Biochemist: A serine on the target is held by both CDR1 and CDR3 of this nanobody. The target is an anti-sigma factor antagonist from Flavobacteriales: MNLKFSTIIEGDCSIVMLSGKILSDGDIEGLSNHIDQLTNWKVIFDLSQLSHINSSGISVFVKTMTKCRINHGDLMITNPNKMISQLFEITKMNEVFTIQNSNEAALNQFK

The starting nanobody is: EVQLVESGGGLVQAGGSLRLSCVASGIDISDDLSAWYRQPPGNERDWVATILEGLPMYADSVKGRFTVSRDNAKNTLYLQMNSLEPEDTATYYCWDLDEDIWGQGTLVTVSS

Modelled complex:
Amino acid sequence: MNLKFSTIIEGDCSIVMLSGKILSDGDIEGLSNHIDQLTNWKVIFDLSQLSHINSSGISVFVKTMTKCRINHGDLMITNPNKMISQLFEITKMNEVFTIQNSNEAALNQFK
Amino acid sequence: EVQLVESGGGLVQAGGSLRLSCVASGIDISDDLSAWYRQPPGNERDWVATILEGLPMYADSVKGRFTVSRDNAKNTLYLQMNSLEPEDTATYYCWDLDEDIWGQGTLVTVSS
């Protein structure tokens, strides 16, 4: 298991901090199950400790975003490193996701 | 060996159609983020379309004319190109995110 995550509640928002790497389907399964248990639909994925993401990881992010929007919330992405930012640009996921430079900026936008 | 091989390019009149194929071997691309790019003569490689688990995205210049799809049983990515214009002339490449590999390309020439 190359991915670890933890969640902090700030008001009506869930901040899910991701650390490590998403290299295989096995890495993302725990996060997917955790997301299914969420009751706050304003969600921040904090990528400040995430070094790598693959197709499965991006798929889970898209599915999470969709689920949040269906429940009248949203998903915001924060703090992608340069490699992940460039990956979002070449794949055009930077046009799909709302990406912010900090958790504070994301929290303010939810307000 | 992991490789992507494009085919289906050729010469076509403006307004015509072509279907490009990208066959993956040595790796299963069925759940991968895959994309089509094109390189017009003398220009940089431009993004055309992306597919992730059946969710397609398209460049503005090809929306409504091009369709990206995947046949998991054949491990093959497709690009259906309709209403072709001379500006669509390019070498078309497929790309897979997880392996970070490109095909060799297939040339599409659209004459007026």

Structural biologist: That is target S55, numbering each chain sequentially rather than by an antibody scheme. Binder L33 and D98 hydrogen-bond to it. Every structure and outcome here is a prediction, with no measured affinity behind it.

Biochemist: Do D32H, E53L and L55F together weaken or strengthen the binder's grip?

Structural biologist: Neither; the predicted grip is essentially unchanged. In CDR2, E53 hydrogen-bonds to target S59 and forms a salt bridge with target K63, whereas leucine only rests against S59. Binder L52 also loses S59, and the other substitutions add no steady contact. We keep the starting design.

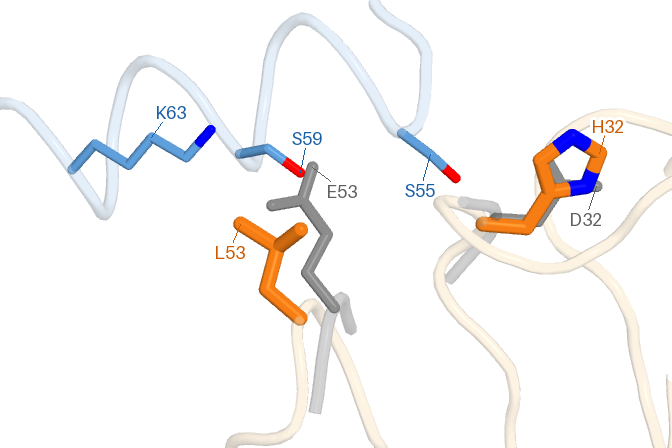
E53L and D32H near target S55, S59 and K63, with old side chains gray, new ones orange and target residues blue. The close-ups each come from a single predicted structure, whose polar contacts are dashed; a bond that most other predictions lack is treated as absent in the text.

Biochemist: What affinity change is expected from D31N, L52I, L97F and D98N?

Structural biologist: A large decrease, with no reliable binding pose. The original L52 lies against target I58 and S59, L97 against target L87, and D98 bonds to target S55. With all these altered at once, the cause is unclear.

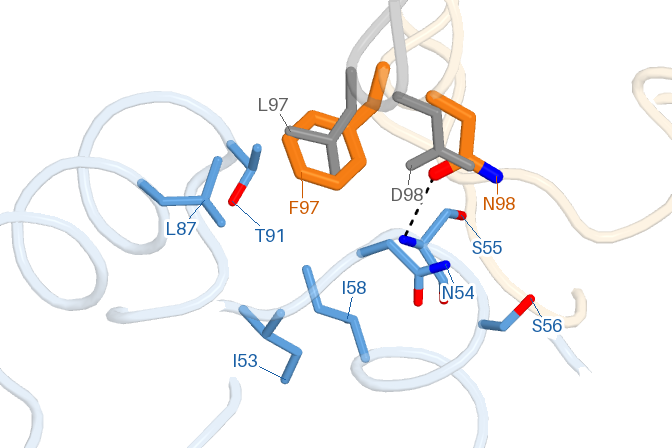
L97F and D98N near target N54, S55 and L87.

Biochemist: Which binds more tightly, E53L alone or the best design so far?

Structural biologist: The best design so far, by prediction. Leucine reaches target S59, V62 and K63, but cannot form glutamate's hydrogen bond or salt bridge, and binder L52 again loses S59. In this setting, the added packing apparently fails to cover those losses.

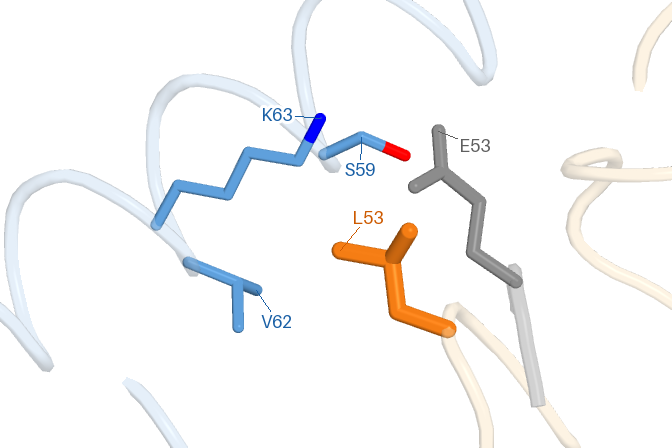
E53L near target S59, V62 and K63.

Biochemist: Does combining E53H, W95M and D98I hurt binding?

Structural biologist: Yes, predicted binding suffers badly, and no convincing complex forms. The binder gives up the charge facing target K63, the ring against target T91 and the side chain that hydrogen-bonds to target S55. Any of these could matter.

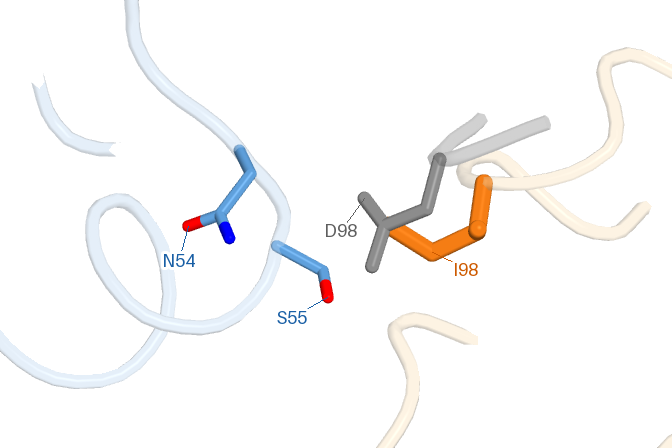
D98I near target N54 and S55.

Biochemist: Is the grip weaker or stronger with G54E, M57R and D100Q?

Structural biologist: Stronger in the model, so this becomes the best design so far. In CDR2, M57 lies against target K92, M93 and V96. Arginine keeps V96, hydrogen-bonds to the K92 backbone and forms a salt bridge with target E95. In CDR3, Q100 gains contact with target L87, while binder E54 makes no steady contact. Binder T50 now bonds to the target T91 backbone, and binder W95 and L97 reach target L87 and N54, respectively. The charge pairing is a plausible contributor, but it isn't isolated.

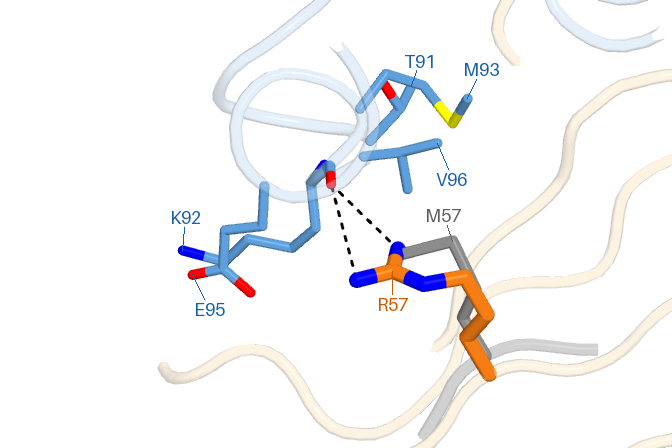
M57R near target K92, M93, E95 and V96.

Biochemist: What is the expected effect on affinity of D31Y, T50S, D98Q and Q100L?

Structural biologist: A steep fall, without a dependable pose. The substitutions alter the binder's hydrogen-bond partners for target T91 and S55, plus its contact with target L87. Serine and glutamine can still hydrogen-bond, but perhaps not with the same geometry.

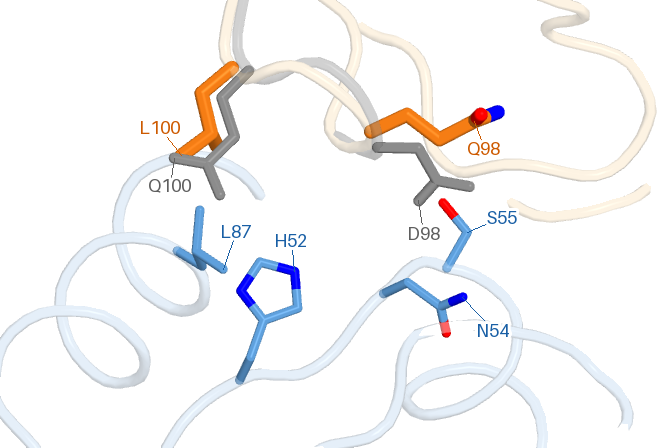
Q100L and D98Q, laid onto the earlier design's pose, near target N54, S55 and L87.

Biochemist: Compare S30A with the best design so far: which holds more tightly?

Structural biologist: Neither; the predictions look equivalent. This CDR1 position has no steady target contact as serine or alanine, so the hydroxyl seems dispensable. The substitution isn't kept.

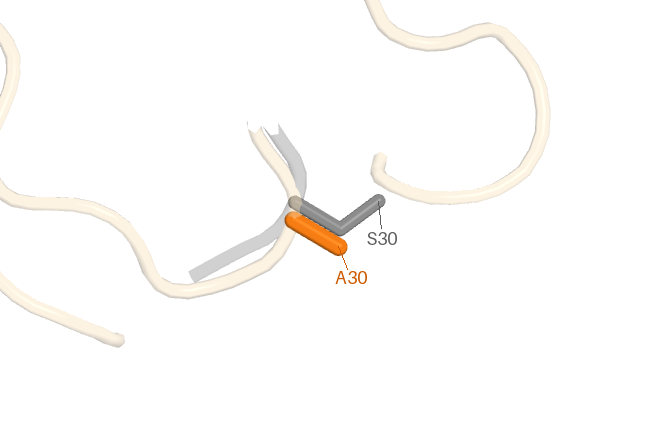
S30A, with no target residue close enough to draw.

Biochemist: Does L52F harm binding?

Structural biologist: Yes, severely in the prediction, which no longer settles on a pose. Binder L52 fits against target I58 and S59. Phenylalanine is also hydrophobic, so its larger, rigid ring probably doesn't fit that space.

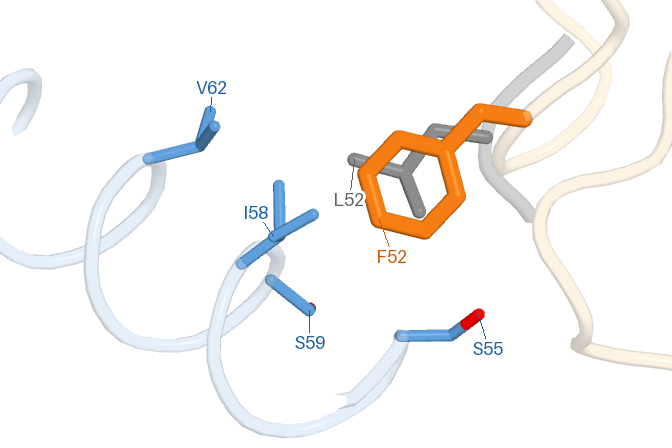
L52F near target S55, I58, S59 and V62.

Biochemist: Do L52S, W95Y, L97N and D98E loosen or tighten the grip?

Structural biologist: They loosen the predicted grip greatly, leaving no credible pose. Binder L52 and L97 turn polar, the tryptophan covering target L87, I90 and T91 shrinks, and the acid at target S55 lengthens. Lost hydrophobic packing is one possible explanation.

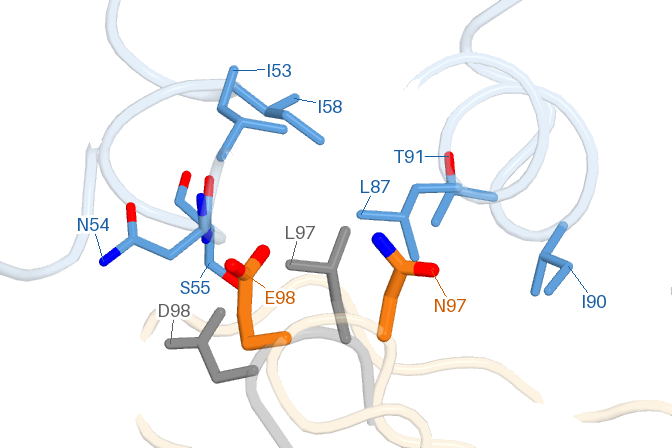
L97N and D98E, laid onto the earlier design's pose, near target N54, S55 and L87.

Biochemist: How is affinity expected to change with D32E, L33I, E53D and L97F?

Structural biologist: It drops sharply, although the binder still docks. Binder E32 leans on target S55, and F97 extends to target I58, L87 and T91. However, binder I33 loses leucine's contact with target M93, and the shorter D53 keeps the bond to target S59 but misses K63. Extra contacts evidently don't guarantee a better fit.

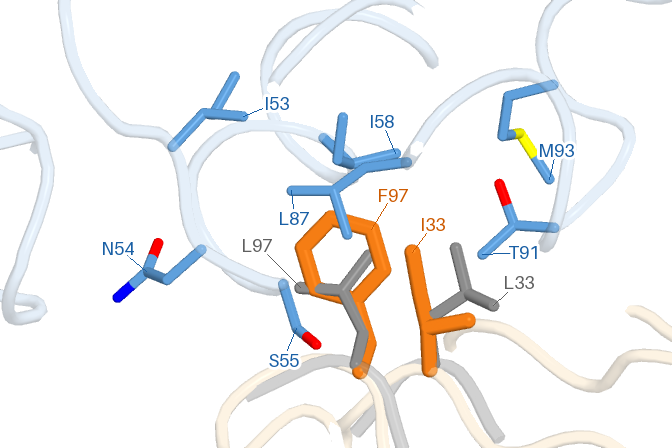
L97F and L33I near target S55, I58, L87, T91 and M93.

Biochemist: Which is tighter, the best design so far or one with L33F, L52A, E53I and Q100E?

Structural biologist: The best design so far, by a wide predicted margin; the variant has no trustworthy pose. Both binder leucines touching target I58 change size, the salt bridge to target K63 becomes impossible, and a charge arrives beside target L87. Their effects can't be separated.

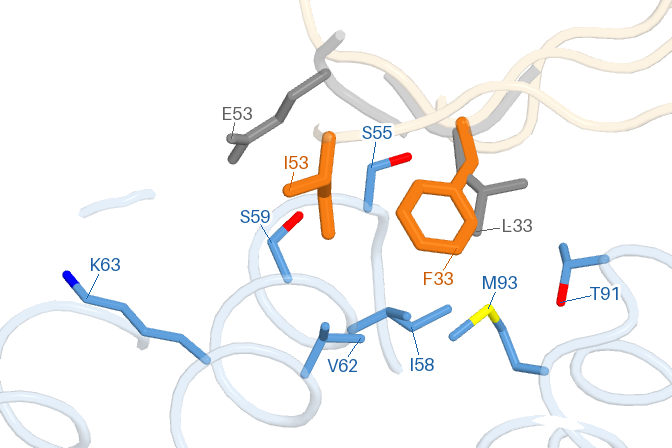
L33F and E53I near target I58, S59, K63 and T91.

Biochemist: Does D98N by itself hurt binding?

Structural biologist: No, computed binding is essentially unchanged, and we keep aspartate. Asparagine preserves the hydrogen bonds to the backbone and side chain of target S55, though packing there by binder residues 97 and 98 fades. This suggests that shape and hydrogen bonding matter more here than charge.

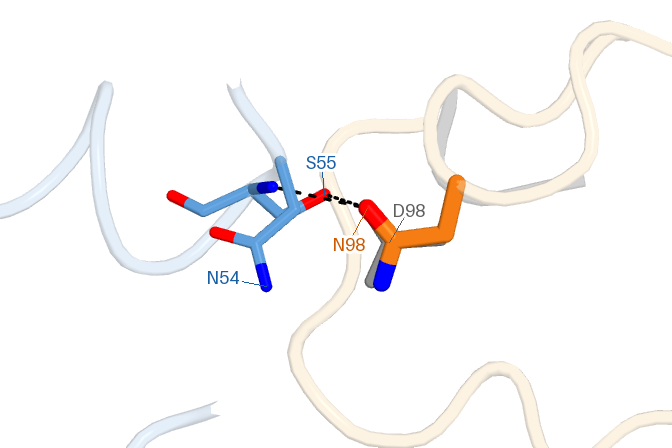
D98N near target N54 and S55.

Biochemist: Do L33G, R57N and D98Y weaken or strengthen the hold?

Structural biologist: They weaken it greatly in the model, and the pose becomes uncertain. Glycine removes the side chain against target I58, T91 and M93, asparagine cannot form a salt bridge with target E95, and tyrosine may crowd target S55.

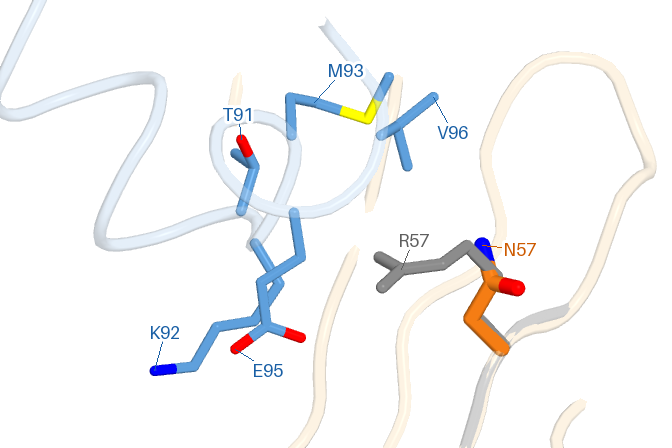
R57N, laid onto the earlier design's pose, near target K92, E95 and V96.

Biochemist: What affinity change is expected for D31L?

Structural biologist: None to speak of, so it isn't adopted. Either side chain at this CDR1 position only grazes target S55, which probably explains why swapping charged for hydrophobic matters so little.

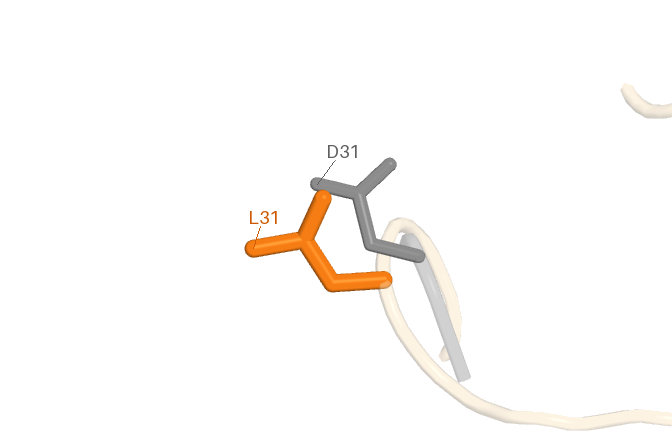
D31L, with no target residue close enough to draw.

Biochemist: Compare D32H, S34H, E53L and L55F together with the best design so far. Which binds more tightly?

Structural biologist: The variant is predicted to, and it becomes the best design so far. The contacts don't explain why. Binder H32 brushes target S55, H34 and F55 make no steady contact, and L53 gives up glutamate's bonds to target S59 and K63. Binder L97 also loses target S55. Without S34H, these substitutions were neutral, but that was in the starting design, so H34 can't take sole credit.

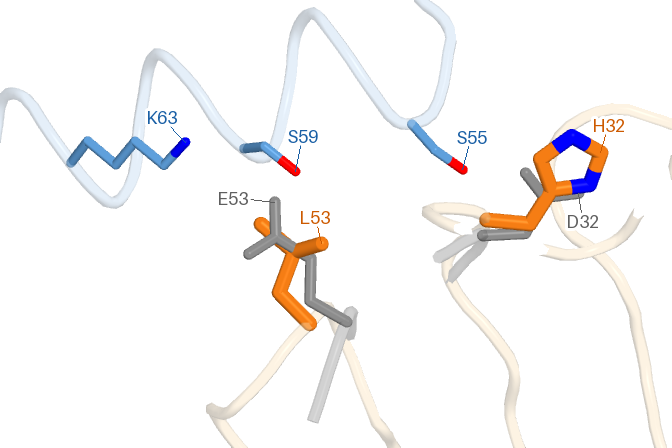
E53L and D32H near target S55, S59 and K63.

Biochemist: Does P56I hurt binding?

Structural biologist: No, it helps in the prediction, and we carry it forward. Neither residue at this CDR2 position contacts the target steadily, but neighbouring binder F55 now settles against target M93 and V96. Meanwhile, binder L33 loses M93, and R57 loses its bond to the target K92 backbone. Removing proline's backbone constraint may let the loop bring the ring onto that hydrophobic patch.

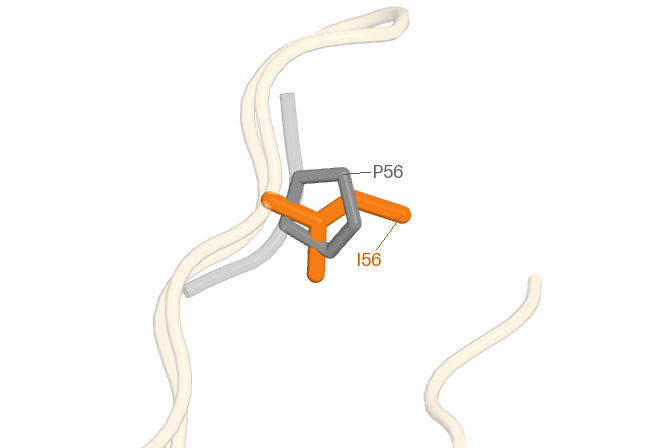
P56I, with no target residue close enough to draw.

Biochemist: Is the grip weakened or strengthened by D28N, H34M, L53G and R57L?

Structural biologist: Neither, as modelled, so none is kept. Binder L57 trades the salt bridge with target E95 for packing on target K92, while retaining V96. Binder W102 gains target I90, and N28, M34 and G53 have no steady contacts. The salt bridge therefore seems replaceable in this combination.

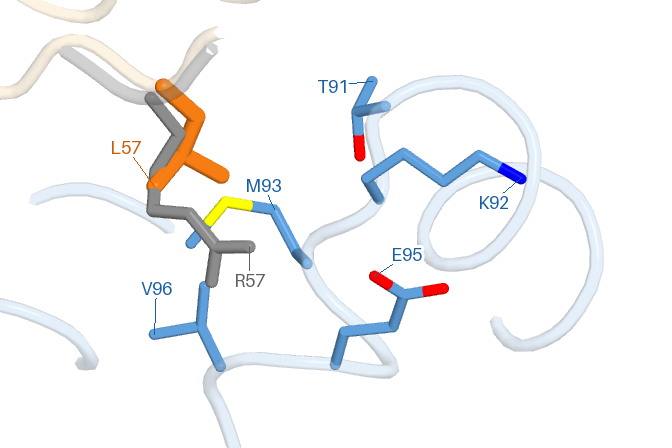
R57L near target K92, E95 and V96.

Biochemist: What is the expected affinity change for D31G?

Structural biologist: Nothing appreciable, and aspartate stays. Glycine skims target S55 just as aspartate and leucine do, suggesting that this side chain contributes little.

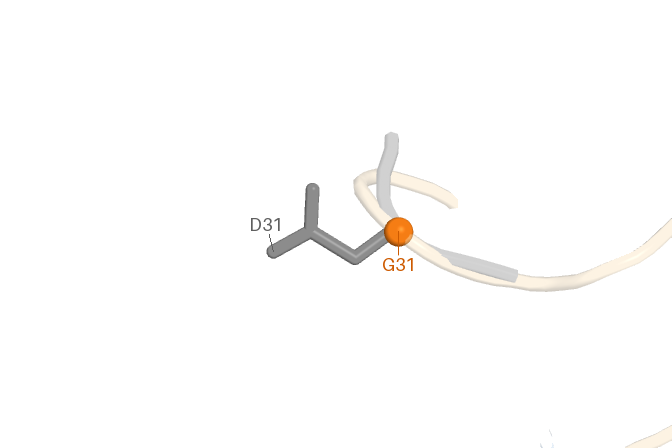
D31G, with no target residue close enough to draw.

Biochemist: Which design is best overall?

Structural biologist: The one carrying D32H, S34H, E53L, G54E, L55F, P56I, M57R and D100Q. It has a confidently modelled interface and is predicted to bind far better than the start: EVQLVESGGGLVQAGGSLRLSCVASGIDISDHLHAWYRQPPGNERDWVATILLEFIRYADSVKGRFTVSRDNAKNTLYLQMNSLEPEDTATYYCWDLDEQIWGQGTLVTVSS

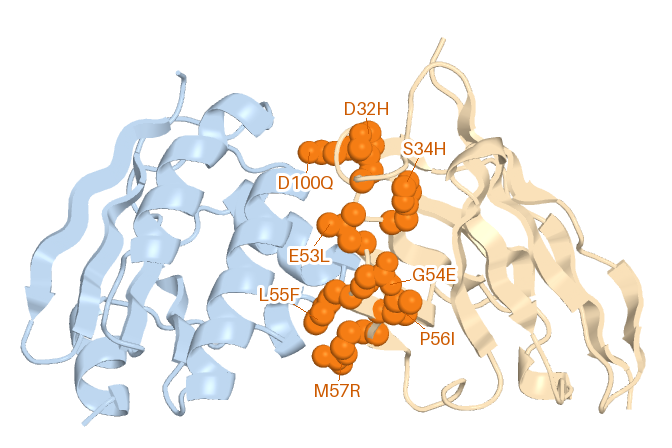
The final complex, with the target pale blue, the binder pale orange and side chains that differ from the start as orange spheres.

Biochemist: So what does this target want from a binder?

Structural biologist: The predictions favor hydrophobic packing framed by hydrogen bonds. Target S55 suits a short polar partner, aspartate or asparagine at binder 98, alongside the backbone of binder L33. Binder leucines 33 and 52 meet target I58, W95 covers target L87, I90 and T91, and F55 covers target V62, M93 and V96, apparently helped by replacing the adjacent proline. The hydroxyls of binder Y37 and T50 bond to the target backbone at I90 and T91, while binder W47, L97 and Q100 rest against target K92, N54 and L87, respectively.

At binder 57, arginine pairs with target E95, though leucine is tolerated in combination. Binder 30 and 31 accept the changes tried, and whether 53 benefits from an acid depends on its surroundings. The predictions argue against phenylalanine at binder 52, and against changing several central contacts at once, especially in sets that include binder 33, 52, 95 or 98.